# Mutating a minibinder against a peptidase A2 domain-containing protein

The target was a peptidase A2 domain-containing protein from Bacillota.

Target sequence: MKIYMTDGLPIVSVSLTYKGNTMYLNDVLLDTGSSTTIFDTDEVEEIGLIIDRTTGSPRRMYGVGGESELCYEQTVLNLEIDNFLMDSFQLQLGITRETYGFNGILGVDFMMKSGIIIDFKELIAMRK

Starting binder: SKAENLLLLVAIVLEKGKEEGFTDDEIINFVFSALRRLIKDSLGDPKKVKKHADLLIALAKKYGYEKAFNERKDEFKQIIKDYKKALKEYLKNN

This is the structural model for those sequences.
Amino acid sequence: MKIYMTDGLPIVSVSLTYKGNTMYLNDVLLDTGSSTTIFDTDEVEEIGLIIDRTTGSPRRMYGVGGESELCYEQTVLNLEIDNFLMDSFQLQLGITRETYGFNGILGVDFMMKSGIIIDFKELIAMRK
Amino acid sequence: SKAENLLLLVAIVLEKGKEEGFTDDEIINFVFSALRRLIKDSLGDPKKVKKHADLLIALAKKYGYEKAFNERKDEFKQIIKDYKKALKEYLKNN
Repeated sequence: MKIYMTDGLPIVSVSLTYKGNTMYLNDVLLDTGSSTTIFDTDEVEEIGLIIDRTTGSPRRMYGVGGESELCYEQTVLNLEIDNFLMDSFQLQLGITRETYGFNGILGVDFMMKSGIIIDFKELIAMRK
Repeated sequence: SKAENLLLLVAIVLEKGKEEGFTDDEIINFVFSALRRLIKDSLGDPKKVKKHADLLIALAKKYGYEKAFNERKDEFKQIIKDYKKALKEYLKNN
């Protein structure tokens, strides 16, 4: 992934593949300070990533600046993020664009699963 | 934009938010955030803004938040007024 520094923050665009549909989600914060990954619910609706009342629950998302917001955390099967396919992933869905101004936050949960290495000098995030 | 996912999220927060340890104010703040997002996605169409505002009020009533919502009704109306003012200023300058 190419990193773009916007107002001093590392921003990426990620490819999302779900149920055979692919989109590019722009303005995603690359955040080692967040334990969880969250996407903007209406942005990912296009690929059929819909809230499933049976597999999740409301959660408190702590974001940039320490403020909390309500989101929904659910199990998502066969989600591919930046060409890394996950059989099962606990994903948060919320209104991040309204709350934080980002279309999502890539957290440590994804970084650990995918093995991302961040080079802040070359402004790239890549898998080993 | 469809807004289907956002309206489902609002319904779940209204239904289960208190059980998950959220206060009435936190839940209503979320409803207001959803209104702001729905207004932006409607691109200033007054009919869609009214439809979504009415839907959010109905959801709040359905899940037992009518009293808590009515205590903050002026905030809800102010969100709509602020949007209308912002749209008017944009059109005047462009």

All structures and binding changes described here were predicted by computation, and none was observed in an experiment.

1. Leu6His + Phe22Leu was predicted to be severely damaging. In the starting binder, Leu6 in helix 1 lay against target Thr41 and Ile95, while Phe22 in the following loop rested on target Pro58, Arg59, Arg60 and Leu70. The mutant could not be placed reliably, and the two effects could not be separated. The starting sequence remained the working design.

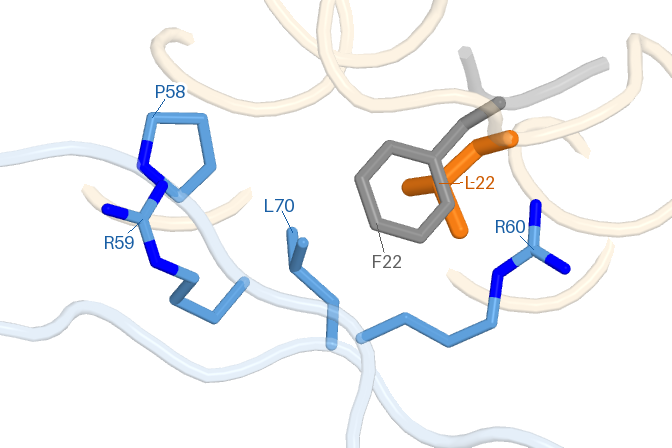
Phe22Leu is shown with the old side chain in gray, the new one in orange, and target Pro58, Arg59, Arg60 and Leu70 in blue. Each close-up shows one of several predicted models, with close polar atoms joined by dashes; the description keeps to bonds found in a majority of the models.

2. Asn5Met reduced predicted binding and was dropped. Binder Asn5, in helix 1, had hydrogen-bonded to the target's Thr41 side chain and the backbone of Thr41, Leu49 and Ile51. Methionine preserved the packing but made none of these bonds, suggesting that nonpolar contact alone was not enough here.

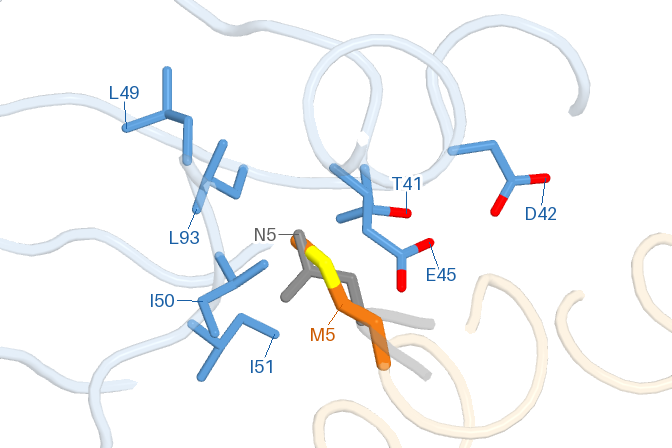
Asn5Met is shown with target Thr41, Glu45, Leu49, Ile50 and Ile51.

3. With Glu4Asp + Leu9Gln, the modelled interaction got weaker. In helix 1, Asp4 stayed near the like charge of target Glu45. Binder Leu9 had contacted target Ile51, Tyr72 and Gly94, whereas glutamine hydrogen-bonded to target Thr41 and the Leu93 backbone. Those bonds may not have repaid the cost of burying a polar group. Neither mutation was kept.

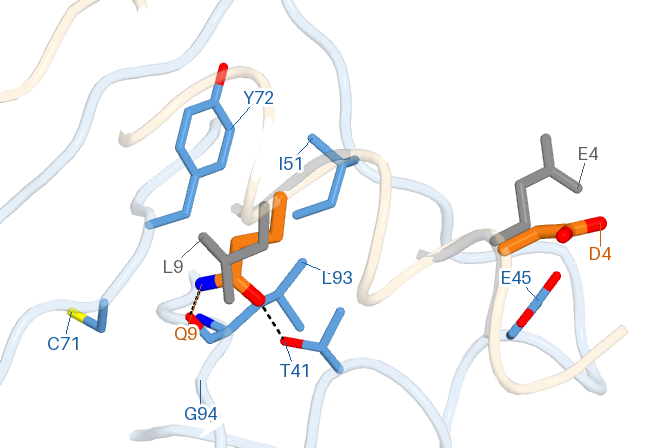
Leu9Gln and Glu4Asp appear with target Thr41, Glu45, Ile51, Tyr72 and Leu93.

4. Glu20Tyr + Arg37Glu was predicted to be tolerated, with no gain to carry forward. Binder loop residue 20 lost its salt bridge to target Arg59 but added contact with Ser57. In helix 2, the charge reversal at 37 traded salt bridges with target Asp40 and Glu43 for one with Arg97, and put an acid near Asp40 and Asp42. Gains and losses may have cancelled.

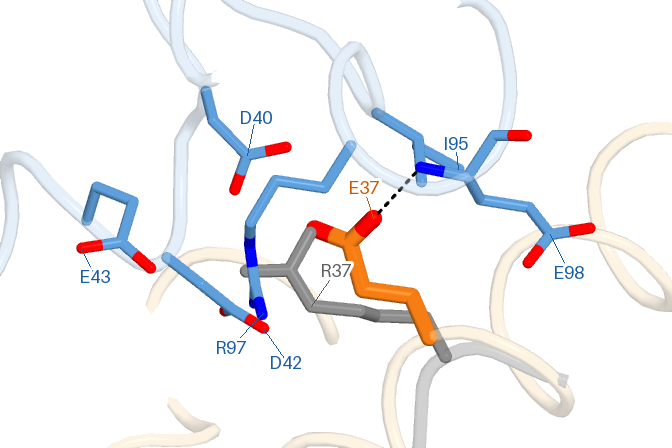
Arg37Glu is drawn with target Asp40, Asp42, Glu43, Arg97 and Glu98.

5. Phe30Tyr gave a poorer predicted binder and was set aside. This helix 2 ring still met target Leu70 and Ile95 but no longer touched Glu69. Tyrosine adds only a hydroxyl, which may have been hard to accommodate beside those nonpolar side chains.

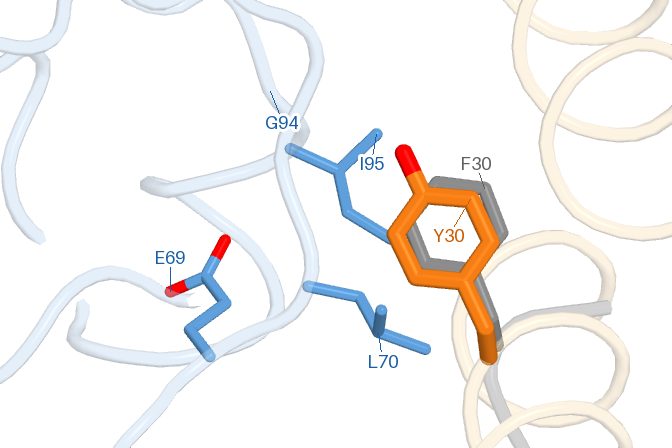
Phe30Tyr is shown with target Glu69, Leu70, Gly94 and Ile95.

6. Ala3Pro + Asn5Arg lowered predicted binding and was not kept. Binder Arg5 formed a salt bridge with target Glu45 but lost asparagine's hydrogen bonds to the target backbone. Binder Ala3 had only grazed the target, and proline made no lasting contact, although it could have disturbed the start of helix 1.

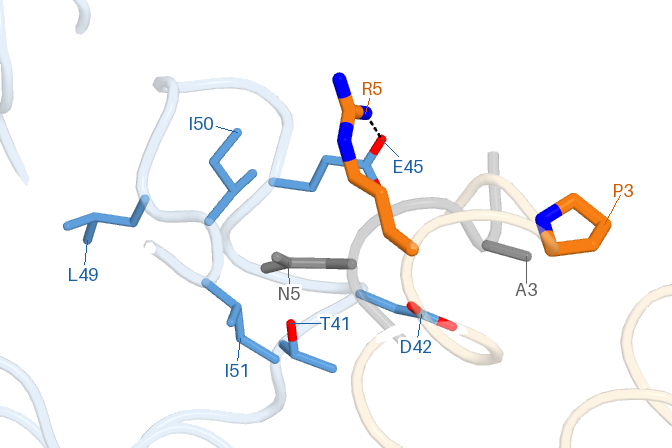
Asn5Arg and Ala3Pro appear with target Thr41, Asp42, Glu45 and Ile50.

7. Asn5Arg + Gly17Met weakened the modelled interaction and was discarded. Binder Arg5 again paired with target Glu45, and Met17 in helix 1 reached target Pro58 and Leu70. The mutation shared with the previous mutant pointed to the lost hydrogen bonds at position 5, though arginine was never tested alone.

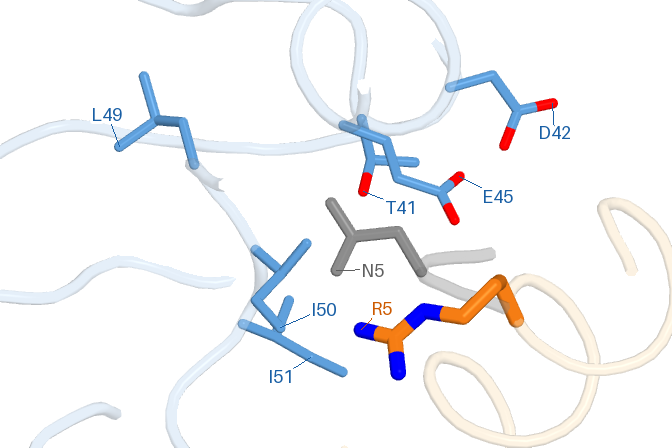
Asn5Arg is drawn with target Thr41, Glu45, Leu49 and Ile51.

8. For Asn5His + Phe22Glu, predicted binding was sharply reduced, and the working design stood. No dependable bound structure emerged. The mutant altered a hydrogen-bonding residue and put a charge where a ring had covered target Pro58 and Leu70, so either change could have been responsible.

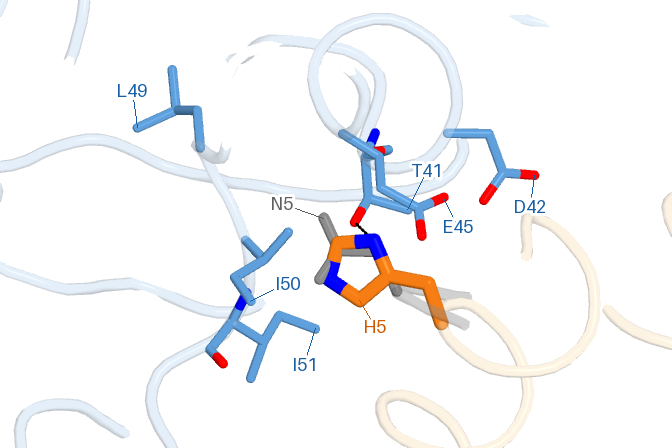
Asn5His is shown with target Thr41, Glu45, Leu49 and Ile51.

9. Glu15Asp left predicted binding essentially unchanged and was not adopted. The shorter acid in helix 1 still formed the salt bridge with target Arg53, suggesting that this pairing allowed some latitude in side-chain length.

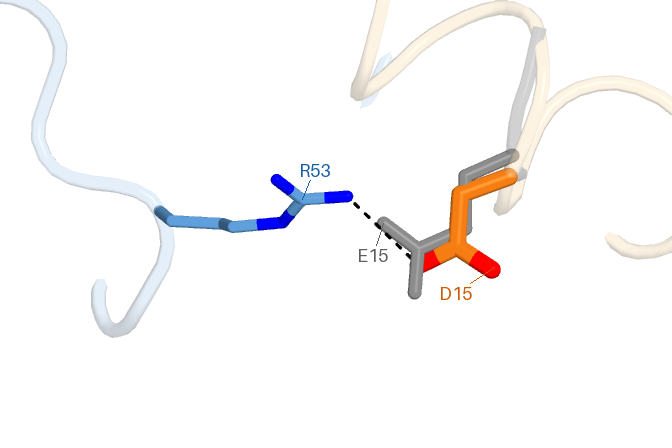
Glu15Asp appears beside target Arg53.

10. Leu9Thr was predicted to be highly damaging and was rejected. The mutant had no reliable placement from which to read new contacts. Threonine is smaller, more polar and less suited to a helix than leucine, so it probably could not fill the space beside target Ile51, Tyr72 and Gly94.

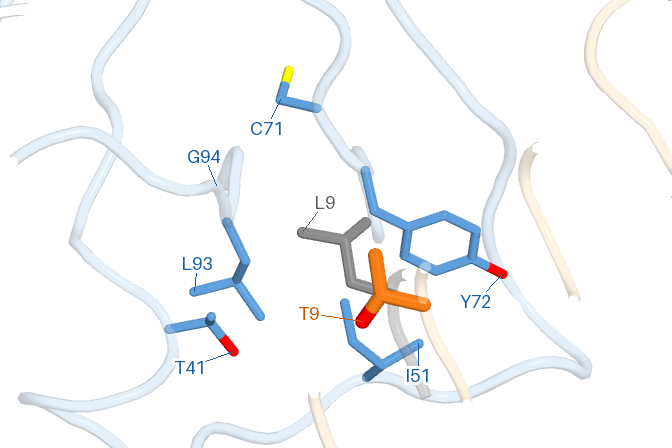
Leu9Thr is drawn with target Ile51, Tyr72, Leu93 and Gly94.

11. Lys16Gly + Phe30Gly made a far poorer predicted binder and was abandoned. The mutations removed side chains that had touched target Pro58 from helix 1, and target Glu69, Leu70 and Ile95 from helix 2. Glycine may also have loosened both helices, but the modelled complex was too uncertain to tell.

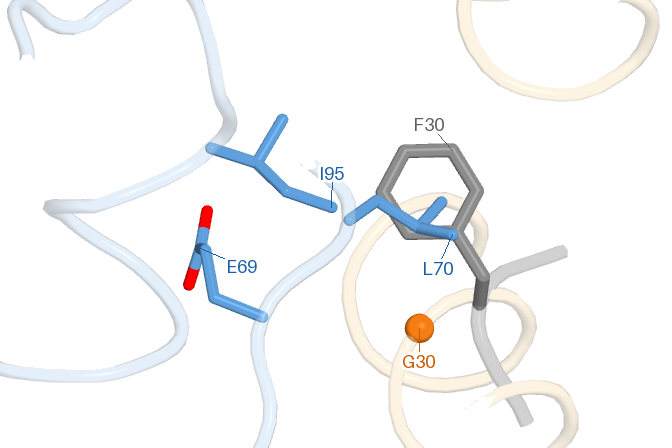
Phe30Gly is shown with target Glu69, Leu70 and Ile95.

12. Ala11Tyr + Phe30Met reduced predicted binding and was not retained. Binder Tyr11 in helix 1 leaned on target Arg53, but Met30 kept only target Leu70, losing Glu69 and Ile95. Although its effect was not isolated, a flexible chain may have covered this surface less well than the phenyl ring.

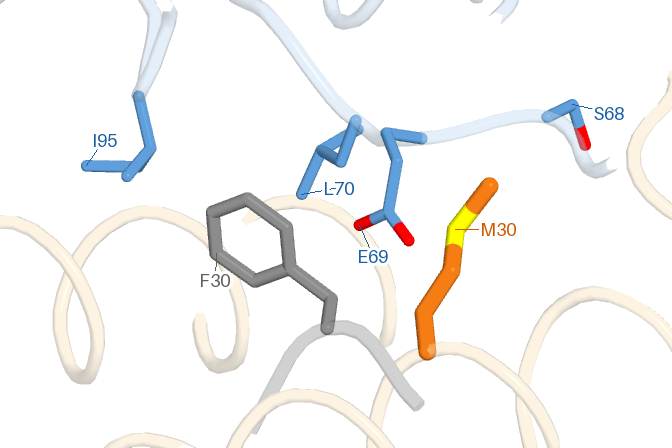
Phe30Met appears with target Ser68, Glu69, Leu70 and Ile95.

13. With Asn5Arg + Arg37Glu, the modelled interaction got much weaker, and the working design was left as it was. Both mutations had appeared in pairs with milder outcomes. Disturbing both helices' polar contacts around target Asp40 and Thr41 may have been too much, but no trustworthy structure was available to confirm this.

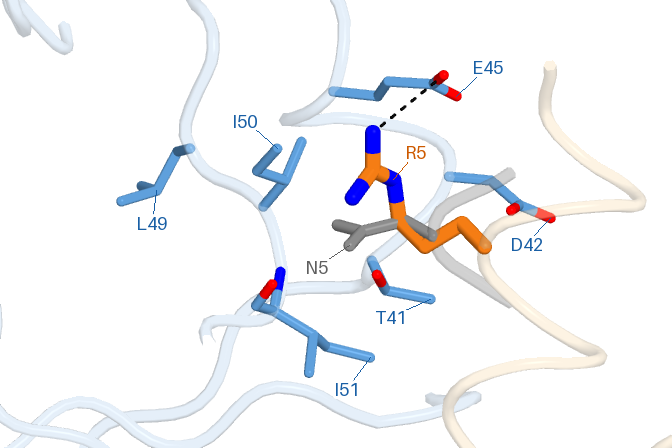
Asn5Arg is shown with target Thr41, Asp42, Glu45 and Ile51.

14. Arg36His was predicted to be damaging and was dropped. Arginine had extended from helix 2 to lie against target Glu98, and the shorter histidine made no persistent contact. Binder Arg37 picked up salt bridges with target Glu98 and Asp42, apparently without making up the loss.

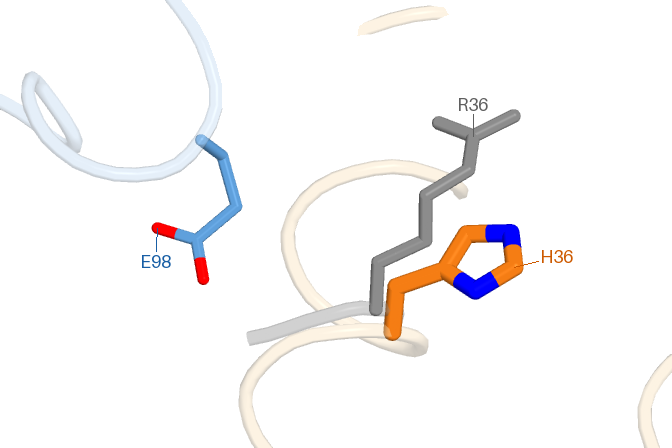
Arg36His is drawn beside target Glu98.

15. Asn5Tyr greatly improved predicted binding and gave the new working design. The binder shifted, and Tyr5 lay against target Thr41, Ile51, Leu93, Gly94 and Ile95 while hydrogen-bonding to the backbone of Tyr72 and Leu93. Binder Lys2 gained contacts with target Asp42 and Ile95, while binder Leu9 lost touch with target Ile51. Tyrosine probably suited this site by combining a broad ring with the backbone bonding that methionine and arginine had lacked.

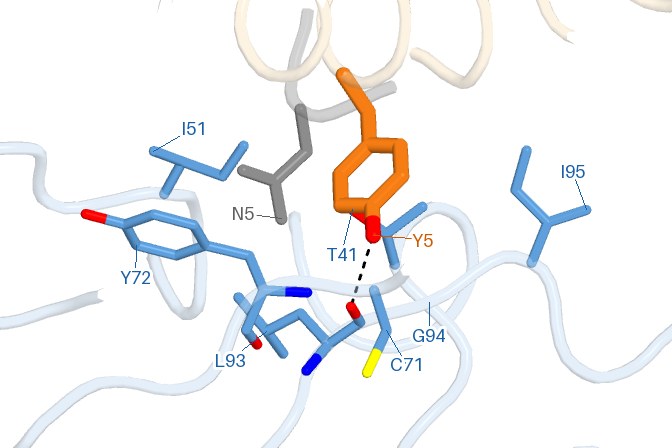
Asn5Tyr appears with target Thr41, Ile51, Tyr72, Leu93 and Ile95.

16. Tyr5Asn + Lys47Glu produced a much poorer predicted binder than the working design, so Tyr5 stayed. The binder shifted again, and Asn5 recovered its earlier hydrogen bonds but lacked the ring's contacts with target Leu93, Gly94 and Ile95. Binder residue 47, in helix 3, had no stable target contact in either form, making the reversion the likelier cause.

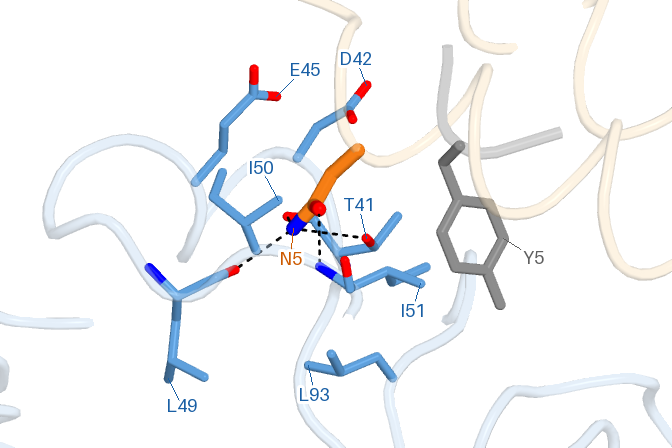
Tyr5Asn is shown with target Thr41, Glu45, Leu49, Ile51 and Leu93.

17. Leu9Phe + Gly21Ile was predicted to be advantageous, and both mutations joined the working design. Binder Leu9 had been touching target Cys71 and Tyr72, whereas phenylalanine spanned Thr41, Ile51, Tyr72, Leu93 and Gly94. In the binder loop, Gly21 had only brushed target Arg60, and Ile21 hydrogen-bonded to it through its own backbone. The binder also moved, bringing Tyr5 against target Glu45 and Ile50. Fuller packing at position 9 was a plausible cause, but neither mutation was tested alone.

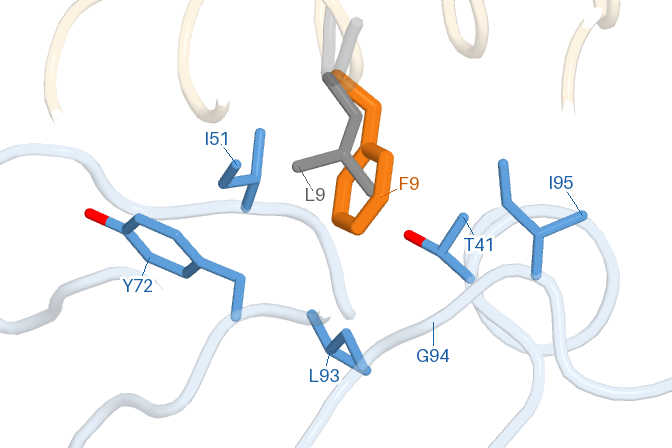
Leu9Phe is shown, with the old binder laid onto the new pose, beside target Thr41, Ile51, Tyr72, Leu93 and Gly94.

The best design overall carried Asn5Tyr + Leu9Phe + Gly21Ile. It was a far better predicted binder than the start, and its interface was modelled with confidence.

Final binder: SKAEYLLLFVAIVLEKGKEEIFTDDEIINFVFSALRRLIKDSLGDPKKVKKHADLLIALAKKYGYEKAFNERKDEFKQIIKDYKKALKEYLKNN

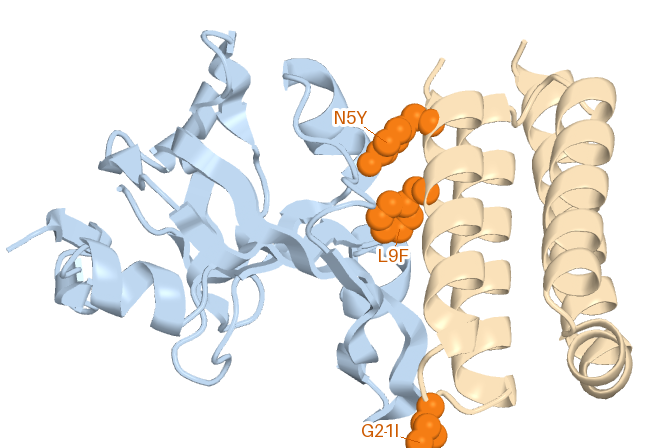
The whole final complex is shown with the target in pale blue, the binder in pale orange, and side chains that differ from the start as orange spheres.

For this target, the predictions favored large side chains on binder helix 1, facing the target surface around Thr41, Ile51 and Tyr72. Binder position 5 did best with tyrosine, which could both pack and hydrogen-bond, in the final model to target Thr41 and the Ile51 backbone. Position 9 appeared to need a bulky hydrophobic residue, with phenylalanine favored when introduced alongside Ile21. The best design also retained Phe22 against target Pro58 and Leu70, and Phe30 against target Leu70 and Ile95.

Around these residues, the models accepted either acid at binder position 15, opposite target Arg53, and preferred arginine to histidine at 36. Binder Arg37 ended up paired with target Asp40, Asp42 and Glu98, although reversing its charge was tolerated in one combination. The predictions argued against small or polar residues at 9, side chains at 5 that gave up bonding to the target backbone, and the replacements tried for Phe30. They also discouraged replacing Phe22, though that evidence came only from double mutants.